Client: My target is 50S ribosomal protein L19 from a Candidatus Rokubacteria bacterium: MAKPKPEKKPATPATSRVLPMELKIGDRLVDETGEREVVGRPYTTAGGKNVRVRVQRIGEPGSRHLRTWGAHERISVKRTTAEEGKR

My starting antibody Fv is: VH: EVQLVQSGAEVKKPGSSVKVSCKASGGIFRNSDISWVRQAPGQGLEWMGVIILLLGTTNYAQKFQGRVTITADESTSTAYMELSSLRSEDTAVYYCARKPKMFAALGSWGQGTLVTVSS VL: NFMLTQPHSVSESPGKTVTISCTRSSGSIGDNGIQWYQQRPGSAPTTVIYEDSERLSGVPDRFSGSIDSSSNSASLTISGLKTEDEADYYCQSYDFSKIIFVFGGGTKLTVL

A model of the two together, with the target as the first chain:
Amino acid sequence: MAKPKPEKKPATPATSRVLPMELKIGDRLVDETGEREVVGRPYTTAGGKNVRVRVQRIGEPGSRHLRTWGAHERISVKRTTAEEGKR
Amino acid sequence: EVQLVQSGAEVKKPGSSVKVSCKASGGIFRNSDISWVRQAPGQGLEWMGVIILLLGTTNYAQKFQGRVTITADESTSTAYMELSSLRSEDTAVYYCARKPKMFAALGSWGQGTLVTVSS
Amino acid sequence: NFMLTQPHSVSESPGKTVTISCTRSSGSIGDNGIQWYQQRPGSAPTTVIYEDSERLSGVPDRFSGSIDSSSNSASLTISGLKTEDEADYYCQSYDFSKIIFVFGGGTKLTVL
Repeated sequence: MAKPKPEKKPATPATSRVLPMELKIGDRLVDETGEREVVGRPYTTAGGKNVRVRVQRIGEPGSRHLRTWGAHERISVKRTTAEEGKR
Repeated sequence: EVQLVQSGAEVKKPGSSVKVSCKASGGIFRNSDISWVRQAPGQGLEWMGVIILLLGTTNYAQKFQGRVTITADESTSTAYMELSSLRSEDTAVYYCARKPKMFAALGSWGQGTLVTVSS
Repeated sequence: NFMLTQPHSVSESPGKTVTISCTRSSGSIGDNGIQWYQQRPGSAPTTVIYEDSERLSGVPDRFSGSIDSSSNSASLTISGLKTEDEADYYCQSYDFSKIIFVFGGGTKLTVL
């Protein structure tokens, strides 16, 4: 008998692979040095070849710094859905 | 932490080739860019080339194009750099260094491999 | 391609502050992010600063990095100098689109 449980799961960040220009404020980035939260809009540099974005370390307010990728790289992010924010 | 362990020192004659290995542990090897950087005695760091493991592509500094070959074996988590047509000015310490896919820096460096080219 | 130019050497006394410059020849210093490596004699380089100003875990906060658009340069600043800071320092940038690494020529720091 199938259980109808998937719809009741709490909204959790889904992992997505995105281009750096698709990053949104609130996205979470995880690498070998820890987890960061996107706190600014991404912007291009080097004639559109690179993308830079302002991030901060999770749990360290005021730790703002930059991350850089090639504009065509795909990066993994955790993104909370807008439905969680409506409450 | 990713650790990179390189093969031992080598003494080579001019005109020969050398192949240096770089074994990685403690990380996801395929999500790495592995660069090779050399340093002649008393000199600065000189980038030679990179292999982007996820894409299987390489790029070499123009100075070394045609003499350097960078390869990798995913089953052993090992990268290799081969430099051919050795000359005395190729005497240097050769480093491998890892850039994680989402990180801007060469975050891990091997211990270095001294290659001496002498007659 | 661009070059990164560093002074050959700098010196300063223990307890003082030193700044090592890294000037980019073409294109903007802000295009690619700047890394700094420390290399003590006989050792492999280690990362101290990445992405212009970020310290790697374990690096003392007396090490700081910055960039200056008007001079098209980056700086590594070391305050409260200690004798153990005596080393060679390299700036570096990574061009994600061309897939190349550019190193500065290196700066020898002497703590007198």

Where do they meet?

Consultant: Mostly along target strands carrying Arg52, Arg57 and His65 through Gly70, plus loops carrying Glu32 and Glu73. HC and LC mark the binder's heavy and light chains, each numbered sequentially. Every structure and binding outcome here is computed, and nothing is measured.

Client: LC Glu51 in CDR-L2 forms a salt bridge with target Arg52, hydrogen-bonds to Thr68 and lies against Leu66 through Thr68. Can LC Glu51→Thr be regarded as beneficial?

Consultant: No, it is predicted to be highly detrimental. No reliable pose emerges. Threonine probably lacks the reach and charge to hold target Arg52.

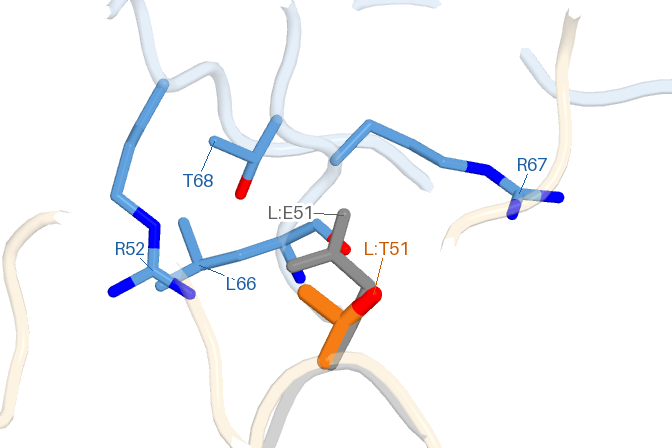
LC Glu51→Thr overlaid on the template's pose, with the old side chain gray, the new one orange, and target Arg52, Leu66, Arg67 and Thr68 blue. Each close-up shows one of several predicted models, with close polar atoms joined by dashes; a bond that most other predictions lack is treated as absent in the text.

Client: HC Phe103 rests on target Thr33, and LC Asn32 grazes target Asn50. Which direction does binding move with HC Phe103→Tyr plus LC Asn32→Arg?

Consultant: Sharply downward, in the prediction. The binder has no dependable placement, and neither substitution can be blamed alone.

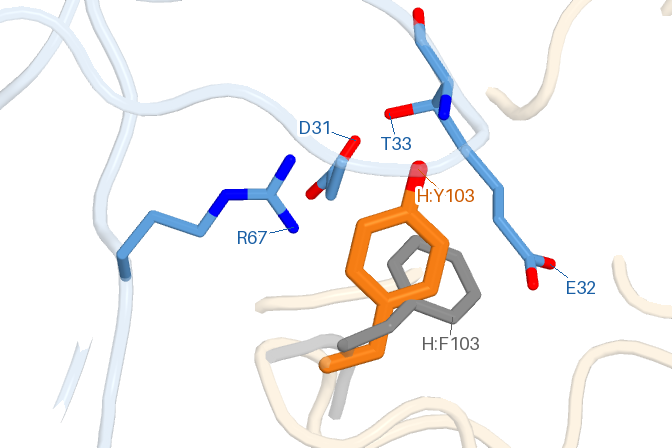
HC Phe103→Tyr overlaid on the template's pose, beside target Asp31, Glu32, Thr33 and Arg67.

Client: LC Glu54 in CDR-L2 pairs with target Arg57 and hydrogen-bonds to His65. Is binding gained or reduced with LC Glu54→Tyr?

Consultant: Predicted binding is reduced. Tyrosine lies against target His65 and Leu66 but makes neither polar link, and HC Lys99 comes close to the like-charged target Arg67. Packing seems a poor replacement for charge pairing here.

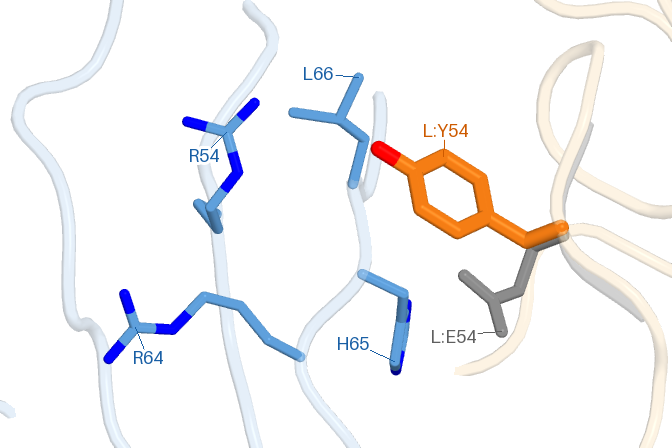
LC Glu54→Tyr near target His65 and Leu66, with the template overlaid on the new pose.

Client: Would LC Glu51→Tyr, replacing that partner of target Arg52 and Thr68, disrupt binding?

Consultant: Yes, modelled binding is severely disrupted. The pose is uncertain, but a large ring with a hydroxyl apparently cannot stand in for the carboxylate.

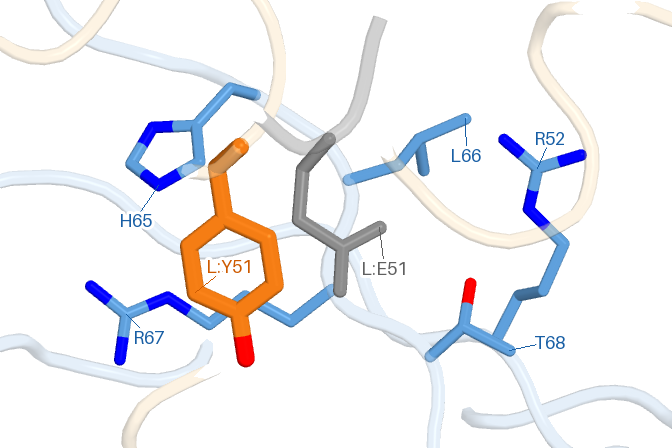
LC Glu51→Tyr with target Arg52 and His65 through Thr68.

Client: HC Gly107 in CDR-H3 has no consistent target contact. Is HC Gly107→Leu a help, a hindrance, or neither?

Consultant: A large predicted help, and this becomes the template. Leucine only brushes target Glu32, but HC Phe103 now meets target Asp31, and LC Tyr50 hydrogen-bonds to target Thr33. Replacing a flexible glycine may steady the loop and position its neighbours.

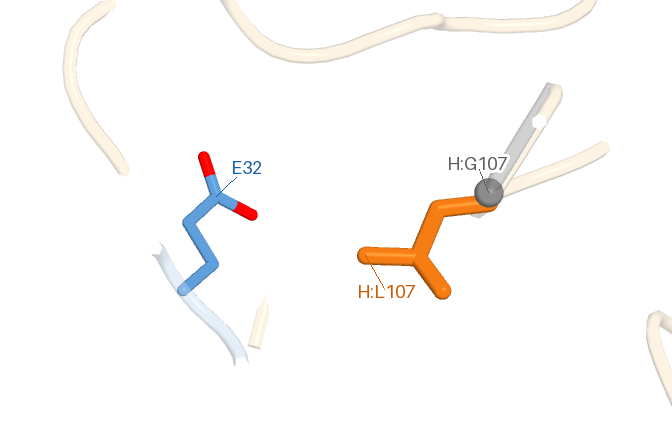
HC Gly107→Leu beside target Glu32.

Client: LC Ser97 in CDR-L3 sits against target Lys49. Is LC Ser97→Ile beneficial?

Consultant: No, it is computed to be detrimental. Isoleucine touches the same lysine, so the contacts leave the loss unexplained.

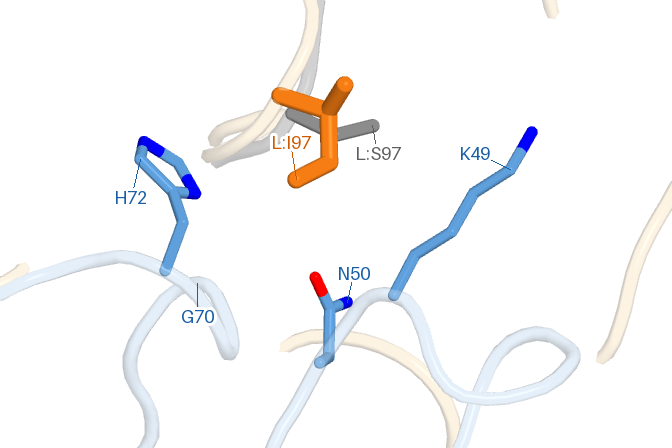
LC Ser97→Ile with target Lys49, Asn50, Gly70 and His72.

Client: LC Glu51 still holds target Arg52 and Thr68. Which way does binding move with LC Glu51→Trp?

Consultant: Downward, as modelled. Tryptophan covers target Arg67 through Trp69 and keeps the bond to Thr68's backbone, but loses the Arg52 bridge. LC Asp31 also loses contacts, although LC Glu54 gains salt bridges. As with threonine and tyrosine, the missing charge is a likely cause.

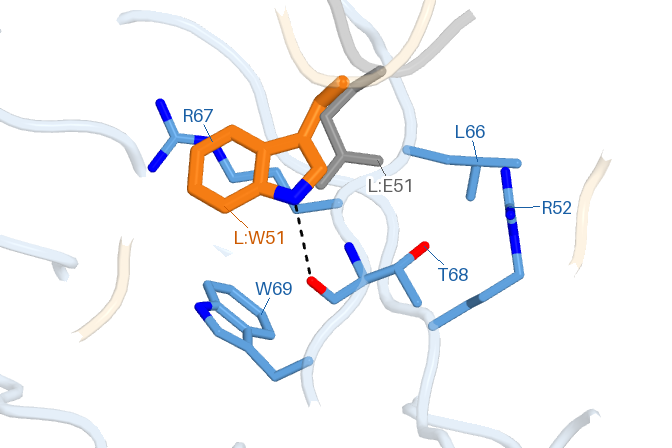
LC Glu51→Trp with target Arg52 and Leu66 through Trp69.

Client: LC Asp31 in CDR-L1 bonds through its backbone to target Thr45 and Asn50, and also hydrogen-bonds to Ala46's backbone. Is binding gained or reduced with LC Asp31→Tyr?

Consultant: Greatly reduced, by prediction. Tyrosine retains the packing and its own backbone bonds, but the bond to target Ala46 disappears. That spot probably suits a small hydrogen-bond acceptor.

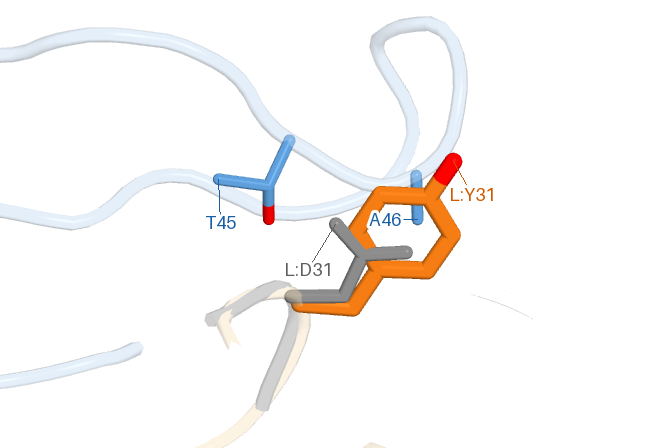
LC Asp31→Tyr beside target Thr45 and Ala46.

Client: LC Gly33 in CDR-L1 lies just within reach of target Arg52 and Thr68. Would LC Gly33→Gln disrupt binding?

Consultant: Yes, a severe disruption is expected. Glutamine bonds to target Leu66's backbone and touches Arg67 and Thr68, but LC Asp31 loses its bonds to target Thr45 and Ala46. The added bulk may displace the loop.

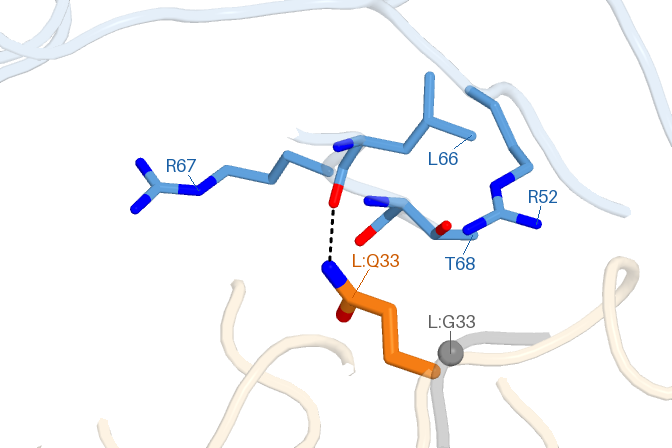
LC Gly33→Gln with target Arg52, Leu66, Arg67 and Thr68.

Client: LC Gly30 bonds through its backbone to target Arg52, and LC Ser53 skims target His65. What is your verdict on LC Gly30→Glu with LC Ser53→Thr?

Consultant: A predicted help, so both enter the template. Their own contacts stay the same, while HC Phe103 gains packing against target Arg67 and LC Tyr50 against target Thr33. Extra negative charge may suit this basic surface, but this step cannot separate the substitutions.

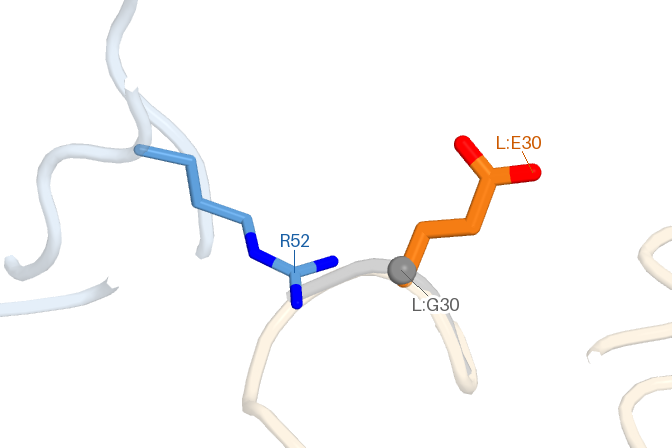
LC Gly30→Glu beside target Arg52.

Client: HC Arg98 in CDR-H3 forms a salt bridge with target Glu32. Can HC Arg98→Asn be regarded as beneficial?

Consultant: No, it is strongly detrimental in the prediction. Asparagine makes no lasting target contact, presumably because it is short and neutral, and HC Phe103 leaves target Arg67.

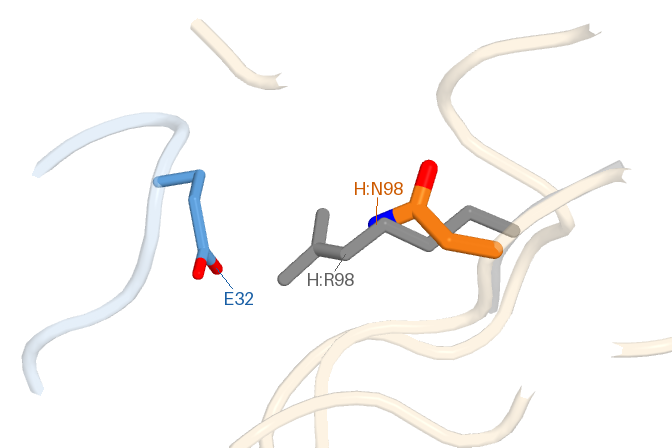
HC Arg98→Asn beside target Glu32.

Client: HC Pro100 also lies against target Glu32. Where does binding move with HC Pro100→Leu?

Consultant: Predicted binding moves downward. Leucine touches both target Asp31 and Glu32, yet LC Tyr50 loses its bond to target Thr33. Proline's rigidity may matter more than extra surface.

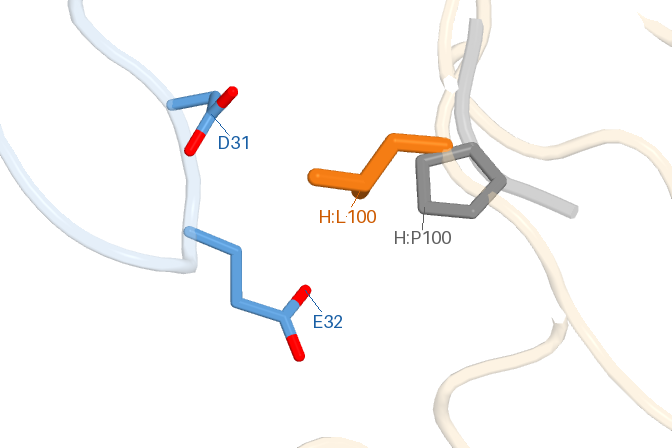
HC Pro100→Leu with target Asp31 and Glu32.

Client: HC Met102 in CDR-H3 touches target Ile75 and bonds through its backbone to Arg67 and Trp69. Is binding gained or reduced with HC Met102→Asn?

Consultant: Gained, as computed, and the substitution joins the template. Asparagine keeps those contacts and adds hydrogen bonds to target Glu73 and the Arg74 backbone, while LC Glu51 gains a bridge to target Arg67. An amide seems to satisfy polar groups that methionine leaves unused.

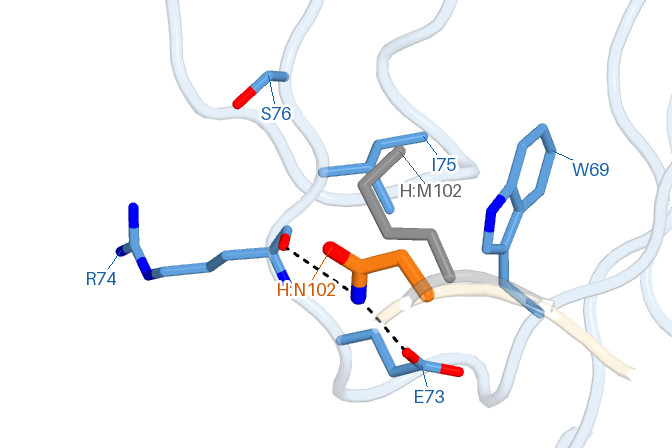
HC Met102→Asn with target Trp69, Glu73, Arg74 and Ile75.

Client: LC Phe96 in CDR-L3 nestles against target Thr68, Trp69, Gly70 and Glu73, while LC Gly33 grazes target Arg52 and Thr68. Would LC Gly33→Phe plus LC Phe96→Asn disrupt binding?

Consultant: Yes, predicted binding falls steeply. No trustworthy pose remains. Crowding at LC position 33, lost aromatic packing at LC position 96, or both could be responsible.

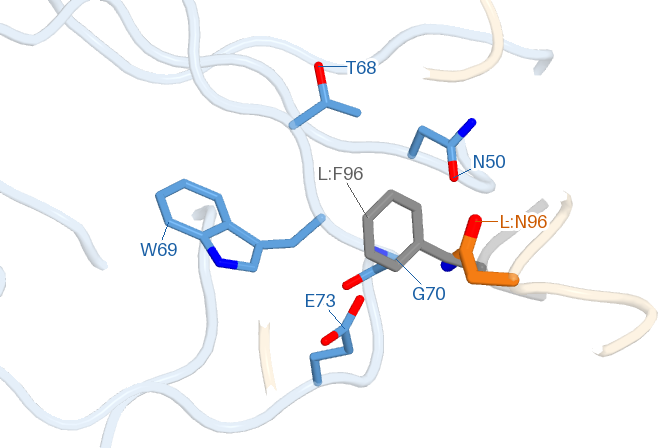
LC Phe96→Asn with target Asn50, Thr68, Trp69, Gly70 and Glu73.

Client: HC Pro100 touches target Glu32, and HC Asn102 bonds to target Arg67, Trp69, Glu73 and Arg74. Is HC Pro100→Tyr with HC Asn102→Ile a help, a hindrance, or neither?

Consultant: A major hindrance, as modelled. Tyrosine still meets target Glu32, but isoleucine rests on target Asp31 without any of asparagine's hydrogen bonds. The loop probably rearranges, through either substitution or both.

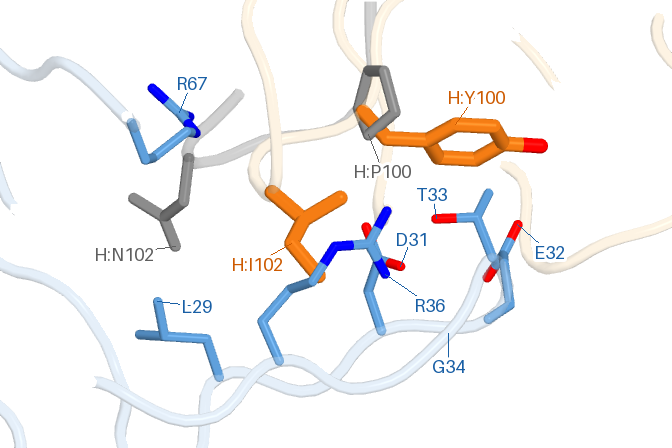
HC Pro100→Tyr and HC Asn102→Ile near target Asp31, Glu32 and Arg67, with the template overlaid on the new pose.

Client: Is LC Phe96→Asp alone beneficial, replacing the ring that lies along target Thr68 through Gly70 and Glu73?

Consultant: No, it is expected to be very detrimental. The binder finds no convincing position. Aspartate removes the broad packing surface and may also repel target Glu73.

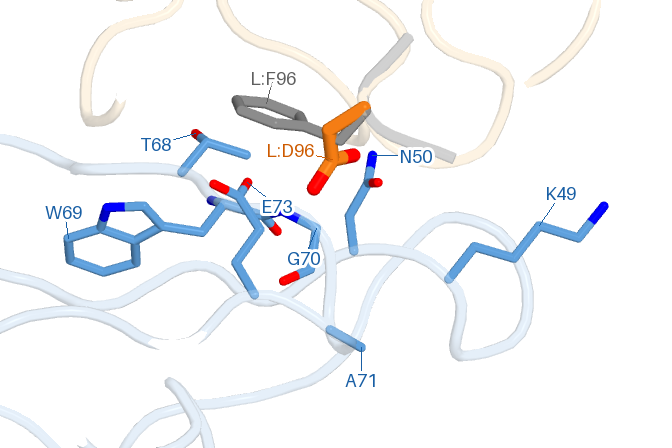
LC Phe96→Asp overlaid on the template's pose, near target Thr68, Trp69, Gly70 and Glu73.

Client: LC Asn32 lightly contacts target Asn50 and Arg52, and LC Ser97 meets target Lys49. Which direction does binding move with LC Asn32→Glu plus LC Ser97→Tyr?

Consultant: Nowhere much; predicted binding stays about flat, and the template stands. Glutamate hydrogen-bonds to target Asn50 and tyrosine keeps the Lys49 contact, while LC Asp31 loses packing against target Thr45. The effects may be small or may cancel.

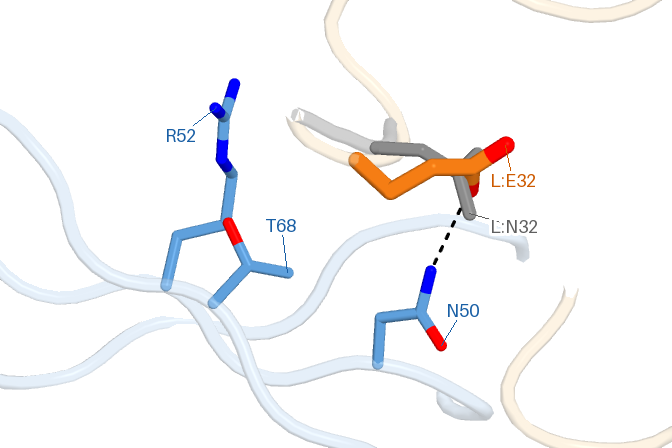
LC Asn32→Glu with target Asn50, Arg52 and Thr68.

Client: With HC Pro100 resting against target Glu32, is binding gained or reduced by HC Pro100→Arg?

Consultant: Much reduced, in the prediction. Arginine forms a salt bridge with target Glu32, but LC Glu51 loses its bridge to target Arg52, and hydrogen bonds from HC Asn102 to target Arg67 and LC Tyr50 to target Arg57 vanish. Again, proline seems to maintain a loop shape that other contacts depend on.

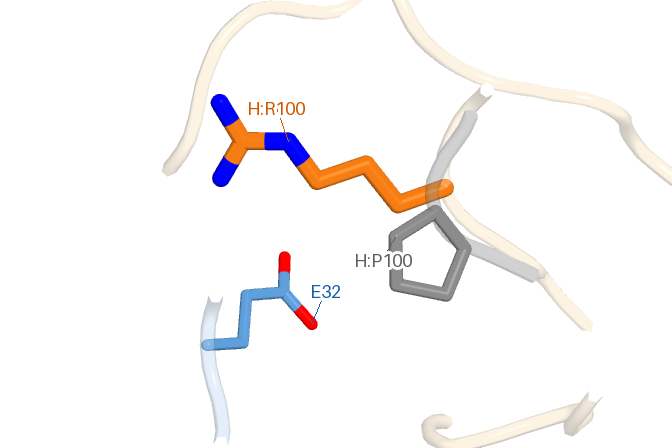
HC Pro100→Arg beside target Glu32.

Client: Which design comes out best overall?

Consultant: The template carrying HC Gly107→Leu, HC Met102→Asn, LC Gly30→Glu and LC Ser53→Thr. It is predicted to bind far better than the start, with a confidently modelled interface.

Its sequence is: VH: EVQLVQSGAEVKKPGSSVKVSCKASGGIFRNSDISWVRQAPGQGLEWMGVIILLLGTTNYAQKFQGRVTITADESTSTAYMELSSLRSEDTAVYYCARKPKNFAALLSWGQGTLVTVSS VL: NFMLTQPHSVSESPGKTVTISCTRSSGSIEDNGIQWYQQRPGSAPTTVIYEDTERLSGVPDRFSGSIDSSSNSASLTISGLKTEDEADYYCQSYDFSKIIFVFGGGTKLTVL

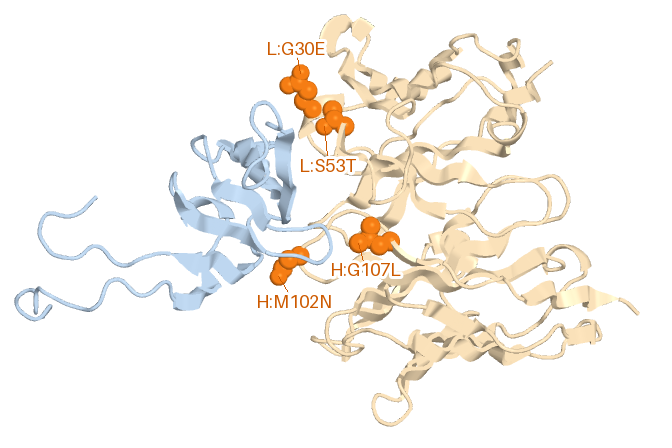
The final complex, with the target pale blue, the binder pale orange and the side chains that differ from the start as orange spheres.

Client: What does this target want from a binder?

Consultant: The predictions favor an acidic CDR-L2 facing the target's arginines: LC Glu51 and LC Asp52 at Arg52, and LC Glu54 at Arg57. They also favor a small acceptor, LC Asp31, by target Ala46, and an aromatic ring, LC Phe96, along target Thr68 through Gly70.

In CDR-H3, they favor positive HC Arg98 against target Glu32, rigid HC Pro100, polar HC Asn102 toward target Glu73, and leucine over glycine at HC position 107. LC Glu30 and LC Thr53 are supported only as a pair.

They disfavor removing established salt bridges, adding bulk at LC Gly33, putting an acid in place of LC Phe96, and replacing HC Pro100. A new local contact, even a salt bridge, can come with weaker predicted binding when established bonds elsewhere are lost.